# A two-helix minibinder on a mycobacterial thioesterase

The surface covered by this binder lay mainly on two helical stretches of 4-hydroxybenzoyl-CoA thioesterase from Mycobacteriaceae. It mixed large hydrophobic side chains with small alanines, serines and glycines, and a 72-residue minibinder laid two helices across it. All structures and outcomes described here came from computational prediction, and none was confirmed by experiment.

Target sequence: MGTERFGMPLRVRYVECDMQGRVFNGHYLTWVDMAMNEALRDVFGDFQTLTSSGIDFVVAAAELQFRRPAHFDEDLVIGVGFDPLGRTSLRSTYEIRRGPDVIAEAAMIHVCVDATTFDKQPWPDWFRAAAAMSSIWSTTPAARFGAR

Starting binder sequence: SLEEMKAEFKRLEKRALELFAEMKELKARIDATGSEEDIEKFEAVMAEFKRVLQKIVKVLARIREEEKRLAQ

In silico complex, binder last:
């Protein structure tokens, strides 16, 4: 098996910045959510199709750690890793980098719900099988893919 | 029909779990031997598994939409 990683490249846009060209902190959560959706697309196809299949993902918790500021026109990569699935939950971790520099780190907890009733439910067997085979579930963001 | 779509889901789910079992077997052999032939086979089975997963998601979306229509 080769080393596998998931990272979403992103260029910081003018609208995301204050007058000094620094990113407003709230946009980091938006970027993290986008990166999660892109990671799931790699496995399952279109995210809207996935949530139309009768399951959905509800954010139960989020945390961010800011390390360094990001600025207009910088190229970032948002690394994504998923922890092993709980019965109804998924913990995900994120590392936002500018080259070797860590800009921010995040963790989120999602719960699997019925897309209509919003009742919590177990992940389906086919979803668990996909998770067991995906490198996104086996590692933390990109730095950890190289460790083993 | 709804019944036909549910049968298709059942076939796809069975197929996905069979491919998953095959990948676990290949992983164990690769870990033991490092066989390049088994690595190539694993990659091919993984590609088919991913295609089957996408079909599962699509057929479930179709089933859900049809069930909503019939519930009216």
């Amino acid at each position: 098996m080769g080393t596998e990683r998931f990272g979403m490249p992103l260029r910081v846009r003018y609208v995301e910045c204050d007058m000094q060209g620094r990113v407003f902190n709230g946009h980091y959560l938006t970027w993290v959510d986008m990166a999660m959706n892109e990671a799931l697309r790699d496995v399952f196809g279109d995210f809207q199709t996935l949530t139309s299949s009768g399951i959905d993902f509800v954010v139960a918790a989020a945390e961010l750690q800011f390390r360094r500021p990001a600025h207009f026109d910088e190229d970032l990569v948002i690394g994504v890793g998923f922890d092993p699935l709980g019965r109804t939950s998924l913990r995900s971790t994120y590392e936002i980098r500018r080259g070797p520099d860590v800009i921010a780190e995040a963790a989120m907890i999602h719960v699997c719900v019925d897309a209509t009733t919003f009742d919590k439910q177990p992940w389906p067997d086919w979803f668990r099988a996909a998770a067991a085979m995906s490198s996104i579930w086996s590692t933390t963001p990109a730095a950890r893919f190289g460790a083993r | 029909s709804l019944e036909e779509m549910k049968a298709e889901f059942k076939r796809l789910e069975k197929r996905a779990l069979e491919l998953f079992a095959e990948m676990k077997e290949l992983k164990a052999r690769i870990d033991a031997t490092g066989s390049e032939e088994d690595i190539e086979k694993f990659e091919a089975v993984m590609a088919e598994f991913k295609r089957v997963l996408q079909k599962i998601v699509k057929v479930l979306a179709r089933i859900r939409e049809e069930e909503k229509r019939l519930a009216q």

One target stretch presented Trp126, Ala129, Ala130 and Met133 and met both binder helices. The other ran from Phe44 through Thr49 and Leu50 to Ser53 and met the binder's second helix. Each round mutated the best design so far and was judged against it.

## The surface from Trp126 to Met133

Round 1 combined S1G+E13Y+V57M. In the binder, Ser1 had no stable contact, Glu13 grazed the target's Trp126, and Val57 rested against the target's Thr49, Leu50 and Trp126. The variant underperformed in silico by a wide margin. It could not be placed reliably on the target, and the blame could not be assigned among the mutations.

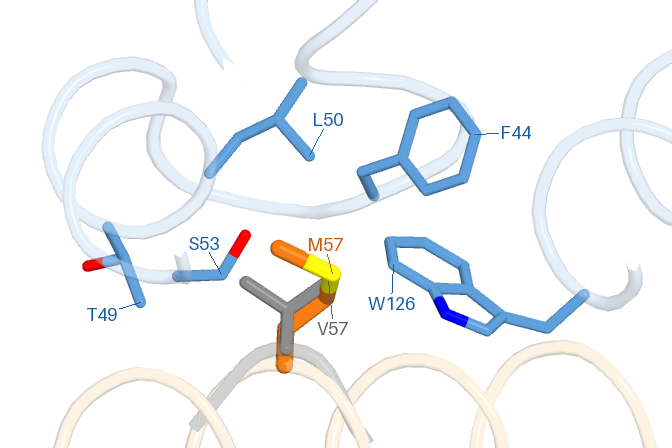
V57M, overlaid on the earlier pose, near target Phe44, Thr49, Leu50, Ser53 and Trp126, with the old side chain gray, the new one orange and target residues blue. Throughout, dashed lines are the polar contacts of just the one model drawn; a bond that most other predictions lack is treated as absent in the text.

Round 2 tested F42H alone, replacing a binder phenylalanine that leaned on the target's Met133. The mutation was predicted to be harmful, and the binder's position was uncertain. Histidine keeps a flat ring but is smaller and more polar, so it probably made a poorer partner for methionine or for the binder's own core.

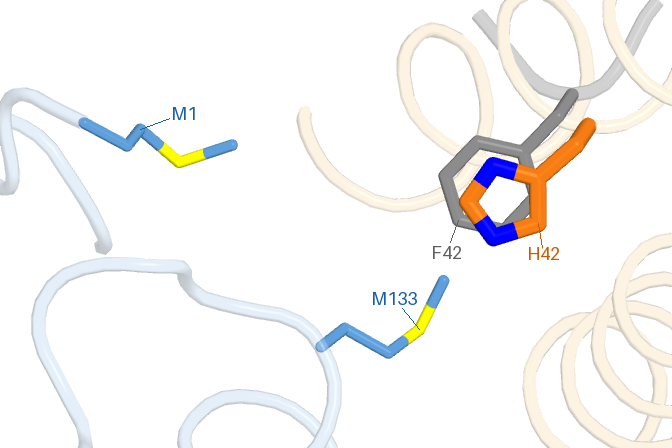
F42H near target Met1 and Met133.

In round 3, F42W+F49W enlarged that same ring along with the binder's Phe49, which covered the target's Ala129, Ala130 and Met133. The pair underperformed in silico and gave no dependable pose. Tryptophan may have been too bulky at one or both sites.

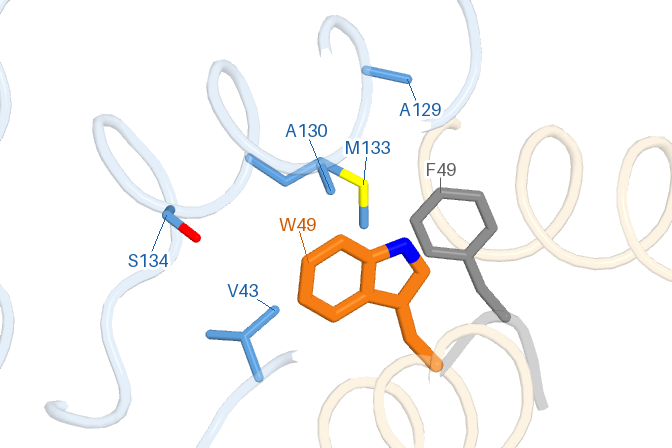
F49W near target Ala129, Ala130 and Met133.

Round 4 brought K24R+F49D+L53M. The binder's Lys24 brushed the target's Met133, Phe49 covered that residue and the nearby alanines, and Leu53 sat on the target's Ala130. The set was predicted to be very harmful, with no clear binding mode. Aspartate was a plausible culprit, since burying a charge against nonpolar groups costs it water without supplying a partner.

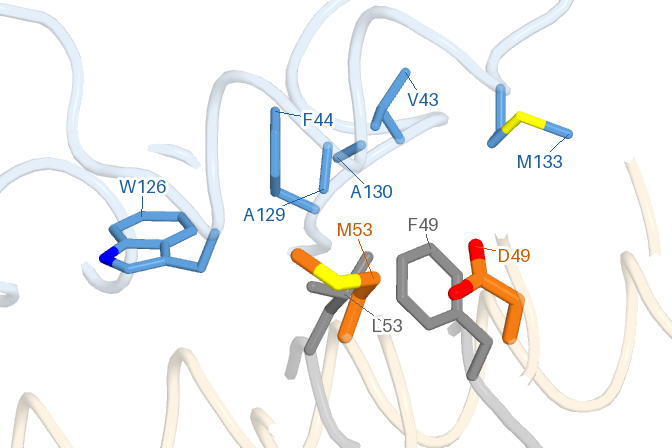
L53M and F49D near target Phe44, Trp126, Ala129, Ala130 and Met133.

## The flanks of the interface

Round 5 paired E13F+A61R, changing the binder glutamate at the edge of the target's Trp126 and an alanine that lay against the target's Ser52. In silico the variant underperformed badly, and its placement was unresolved. Either the loss of a polar group at 13 or crowding by a long arginine at 61 could have been responsible.

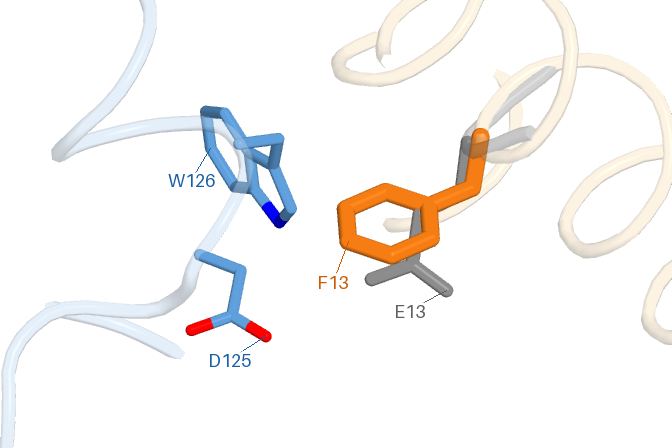
E13F, overlaid on the earlier pose, near target Asp125 and Trp126.

Round 6 tried E13F+M46K, altering the same glutamate and the binder's Met46, a contact of the target's Met133. This combination was predicted to be strongly harmful and produced no trustworthy complex. Every variant with an aromatic residue at 13 had now fared poorly, suggesting that the site preferred glutamate, though each had carried other mutations.

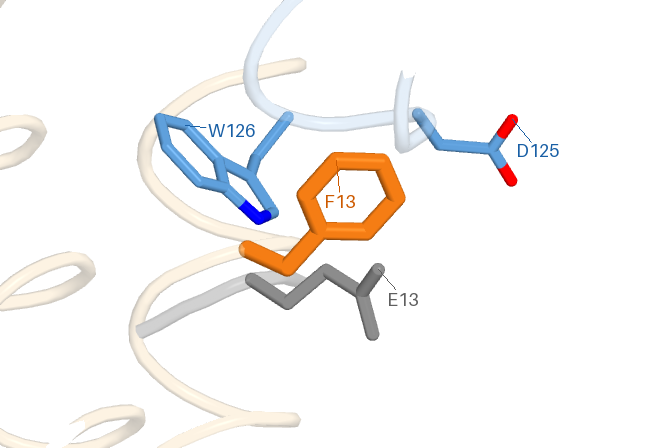
E13F near target Asp125 and Trp126.

Round 7 made Q54N+V57L. The binder's Gln54 lay on the target's Phe44 and Gly45, and Val57 on its Thr49, Leu50 and Trp126. These conservative mutations underperformed in silico, leaving the pose in doubt. Asparagine may have fallen short of the target, or leucine's forked end may have fitted awkwardly.

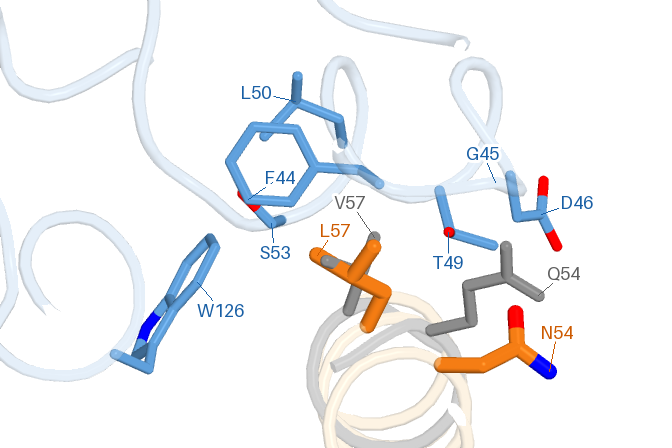
V57L and Q54N near target Phe44, Gly45, Thr49, Leu50 and Trp126.

In round 8, F20I+L60I replaced the binder's Phe20, which spanned the target's Ala129, Ala132 and Met133, and Leu60, which touched the target's Ser53 and Trp126. The prediction was of substantial harm, without a credible pose. Isoleucine branches close to the backbone and may have suited either helical site poorly, despite remaining hydrophobic.

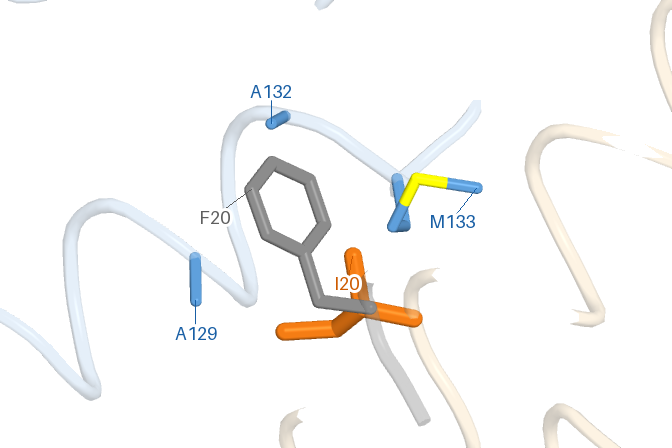
F20I near target Ala129, Ala132 and Met133.

## The Met133 end and the Thr116 edge

Round 9 introduced F20A+K24T, removing the binder's ring over the target's Ala129, Ala132 and Met133 and shortening the lysine that skimmed Met133. The variant outperformed the starting design in silico and became the best design so far. Ala20 retained contact only with Met133, which Thr24 still just reached. Smaller side chains may have let the first helix settle more comfortably, but the contacts did not explain the gain or show which mutation supplied it.

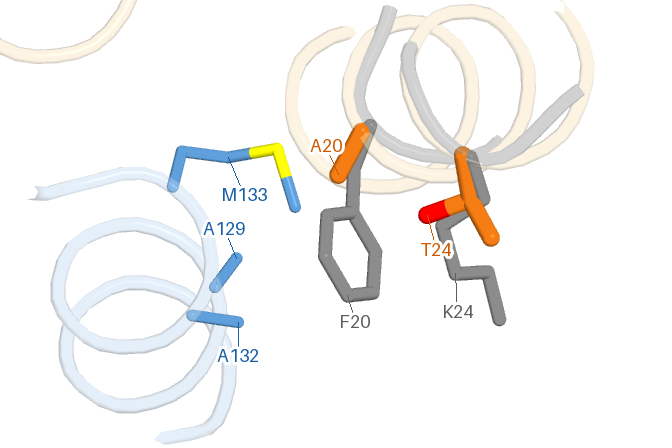
F20A and K24T near target Ala129, Ala132 and Met133.

Round 10 applied F9L+R64L. The binder's Phe9 pressed on the target's Trp126, while Arg64 formed a hydrogen bond with the target's Thr116. The mutations were predicted to be severely harmful, and no convincing pose emerged. Leucine offers neither an aromatic face nor a hydrogen-bonding side chain, so either loss could have mattered.

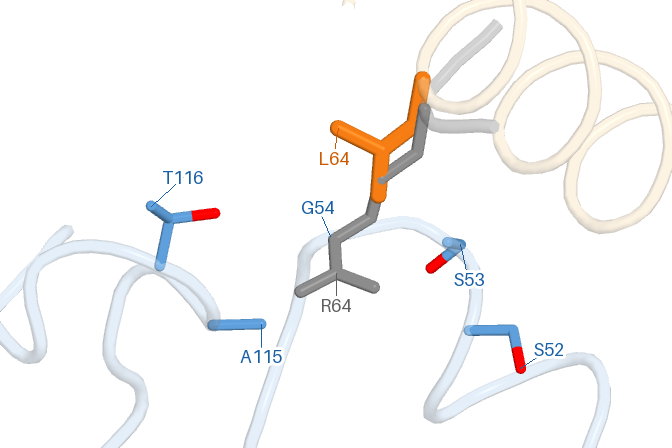
R64L near target Ser53, Ala115 and Thr116.

## Around Trp126 and along the second helix

Round 11 returned to V57M, now alone, at the binder valine facing the target's Thr49, Leu50 and Trp126. It outperformed the best design so far in silico by a large margin and was carried forward. Met57 kept those contacts and added the target's Ser53. The binder's Leu53 and Glu13 also packed against Trp126, and Glu13 gained a hydrogen bond to its backbone.

A long, flexible, unbranched side chain probably filled the space between the target's helices better than valine. The loss in round 1 therefore seemed to lie with the accompanying mutations, perhaps E13Y, or with the earlier background that still held Phe20 and Lys24.

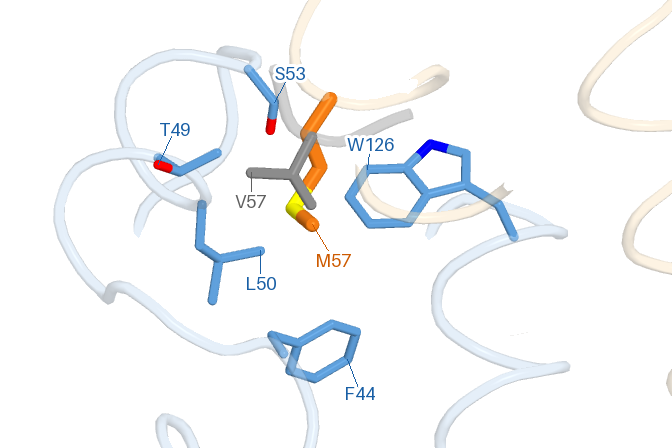
V57M near target Phe44, Thr49, Leu50, Ser53 and Trp126.

Round 12 made A16V+E36Q at binder positions with no persistent target contact. The pair was predicted to be helpful and was kept. Val16 now reached the target's Trp126, Gln36 stayed clear of the interface, and the binder's Leu53 gained contact with the target's Phe44. Extra nonpolar cover for the tryptophan was the likeliest reason, although the valine was not tested alone.

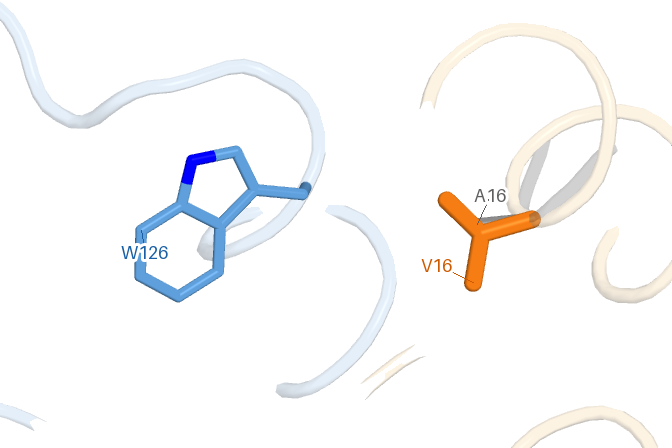
A16V near target Trp126.

Round 13 combined D38Y+M46E+V59T. The binder's Asp38 and Val59 made no lasting target contact, and Met46 by then only grazed the target's Met133. This variant outperformed in silico and became the best design so far. None of the new side chains engaged the target steadily, so the contacts left the improvement unexplained. It did suggest that a hydrophobic residue at 46 was dispensable in this design.

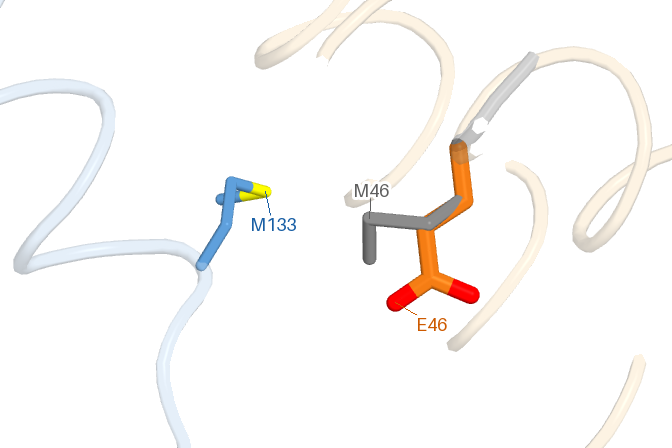
M46E near target Met133.

## Beside Ser53 and over the alanine patch

Round 14 tested M57Q+R64T. The binder's Met57 was nestled among the target's Phe44, Thr49, Leu50, Ser53 and Trp126, and Arg64 now lay along the target's Ser53 and Gly54. The pair was predicted to be harmful. Gln57 formed a hydrogen bond to the Phe44 backbone but lost Thr49 and Ser53, Thr64 only skimmed the surface, and the binder's Leu53 left Trp126. The new polar bond apparently did not repay the lost packing.

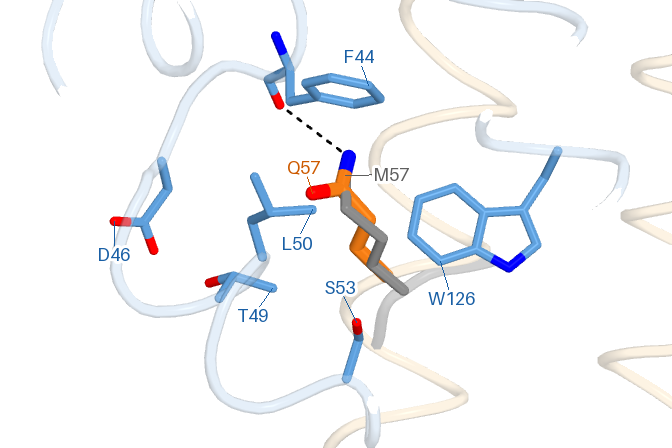
M57Q near target Phe44, Thr49, Leu50, Ser53 and Trp126.

In round 15, F49L+L60Y changed the binder's ring over the target's Ala129, Ala130 and Met133 and its leucine against the target's Ser53 and Trp126. The variant underperformed heavily in silico. Leu49 kept only Met133 and Tyr60 only Ser53, while the binder's Glu13 and Val16 both lost Trp126.

New contacts appeared elsewhere: the binder's Lys50 hydrogen-bonded to the backbone of the target's Asp42, and its Gln54 and Lys58 met the target's Asp46 and Thr49, respectively. The binder seemed to have shifted toward that stretch at the expense of the tryptophan.

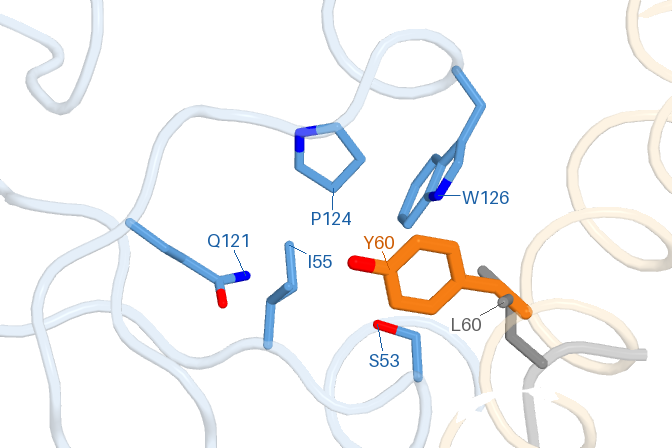
L60Y near target Ser53, Pro124 and Trp126.

Round 16 brought F9V+F49W+Q54F. The binder's Phe9 touched the target's Trp126, Phe49 covered the target's alanine patch and Met133, and Gln54 now hydrogen-bonded to the backbone of the target's Phe44. The set was predicted to be highly harmful. Val9 lost steady contact, Trp49 lost Ala129, and Phe54 merely brushed Phe44.

The binder's Met57 also left the target's Leu50, and Glu13 lost its hydrogen bond to Trp126. Glu13 did escape the like charge of the target's Asp125, but that relief was probably small beside the losses.

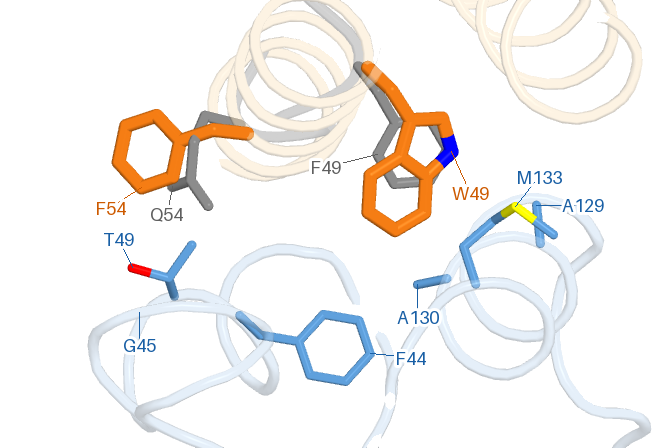
F49W and Q54F near target Phe44, Ala129, Ala130 and Met133.

Round 17 tried A20E+F49W+R64A. The binder's Ala20 touched the target's Met133, Phe49 lay over Met133 and the alanines, and Arg64 rested on the target's Ser53 and Gly54. The design underperformed sharply in silico and could not be positioned with confidence. A charge beside methionine, an oversized ring and a truncated arginine were all plausible causes.

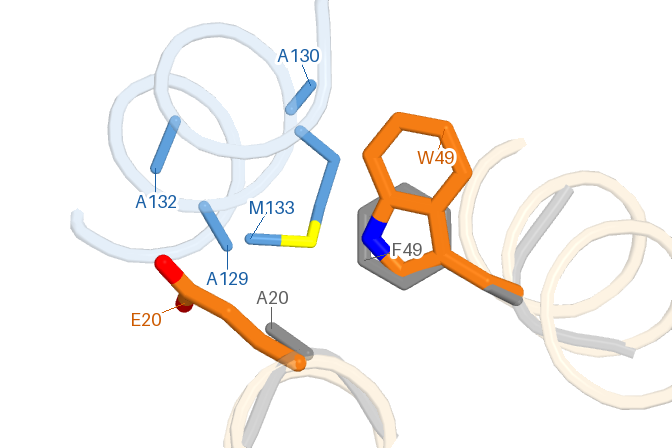
F49W and A20E, overlaid on the earlier pose, near target Ala129, Ala130, Ala132 and Met133.

## The interface as a whole

The best design overall came from round 13 and carried A16V+F20A+K24T+E36Q+D38Y+M46E+V57M+V59T. It far outperformed the starting design in silico, and its interface was predicted with confidence.

Final binder sequence: SLEEMKAEFKRLEKRVLELAAEMTELKARIDATGSQEYIEKFEAVEAEFKRVLQKIMKTLARIREEEKRLAQ

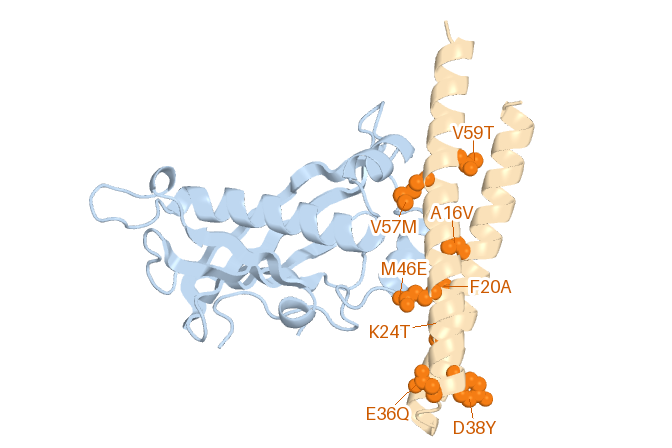
The final complex, with the target pale blue, the binder pale orange and side chains that differ from the start as orange spheres.

The predictions favored a binder that enclosed the target's Trp126 with nonpolar side chains, here Phe9, Val16, Leu53, Ile56, Met57 and Leu60. Methionine at 57, bridging the target's two helical stretches, had the clearest support, because its large gain came from a lone mutation. Over the target's Ala129, Ala130 and Met133, the preference was for phenylalanine at binder position 49, with a small alanine at 20.

At the margins, the predictions favored keeping the binder's Glu13 and Gln54, which hydrogen-bonded to the target backbone at Trp126 and Phe44, and the long Arg64 beside the target's Ser53 and Gly54. They argued against histidine at binder position 42 and, less firmly because those mutations came in groups, against aromatic residues at 13, 54 or 60, smaller residues at 9 or 64, a charge at 20, glutamine at 57, and tryptophan, leucine or aspartate at 49.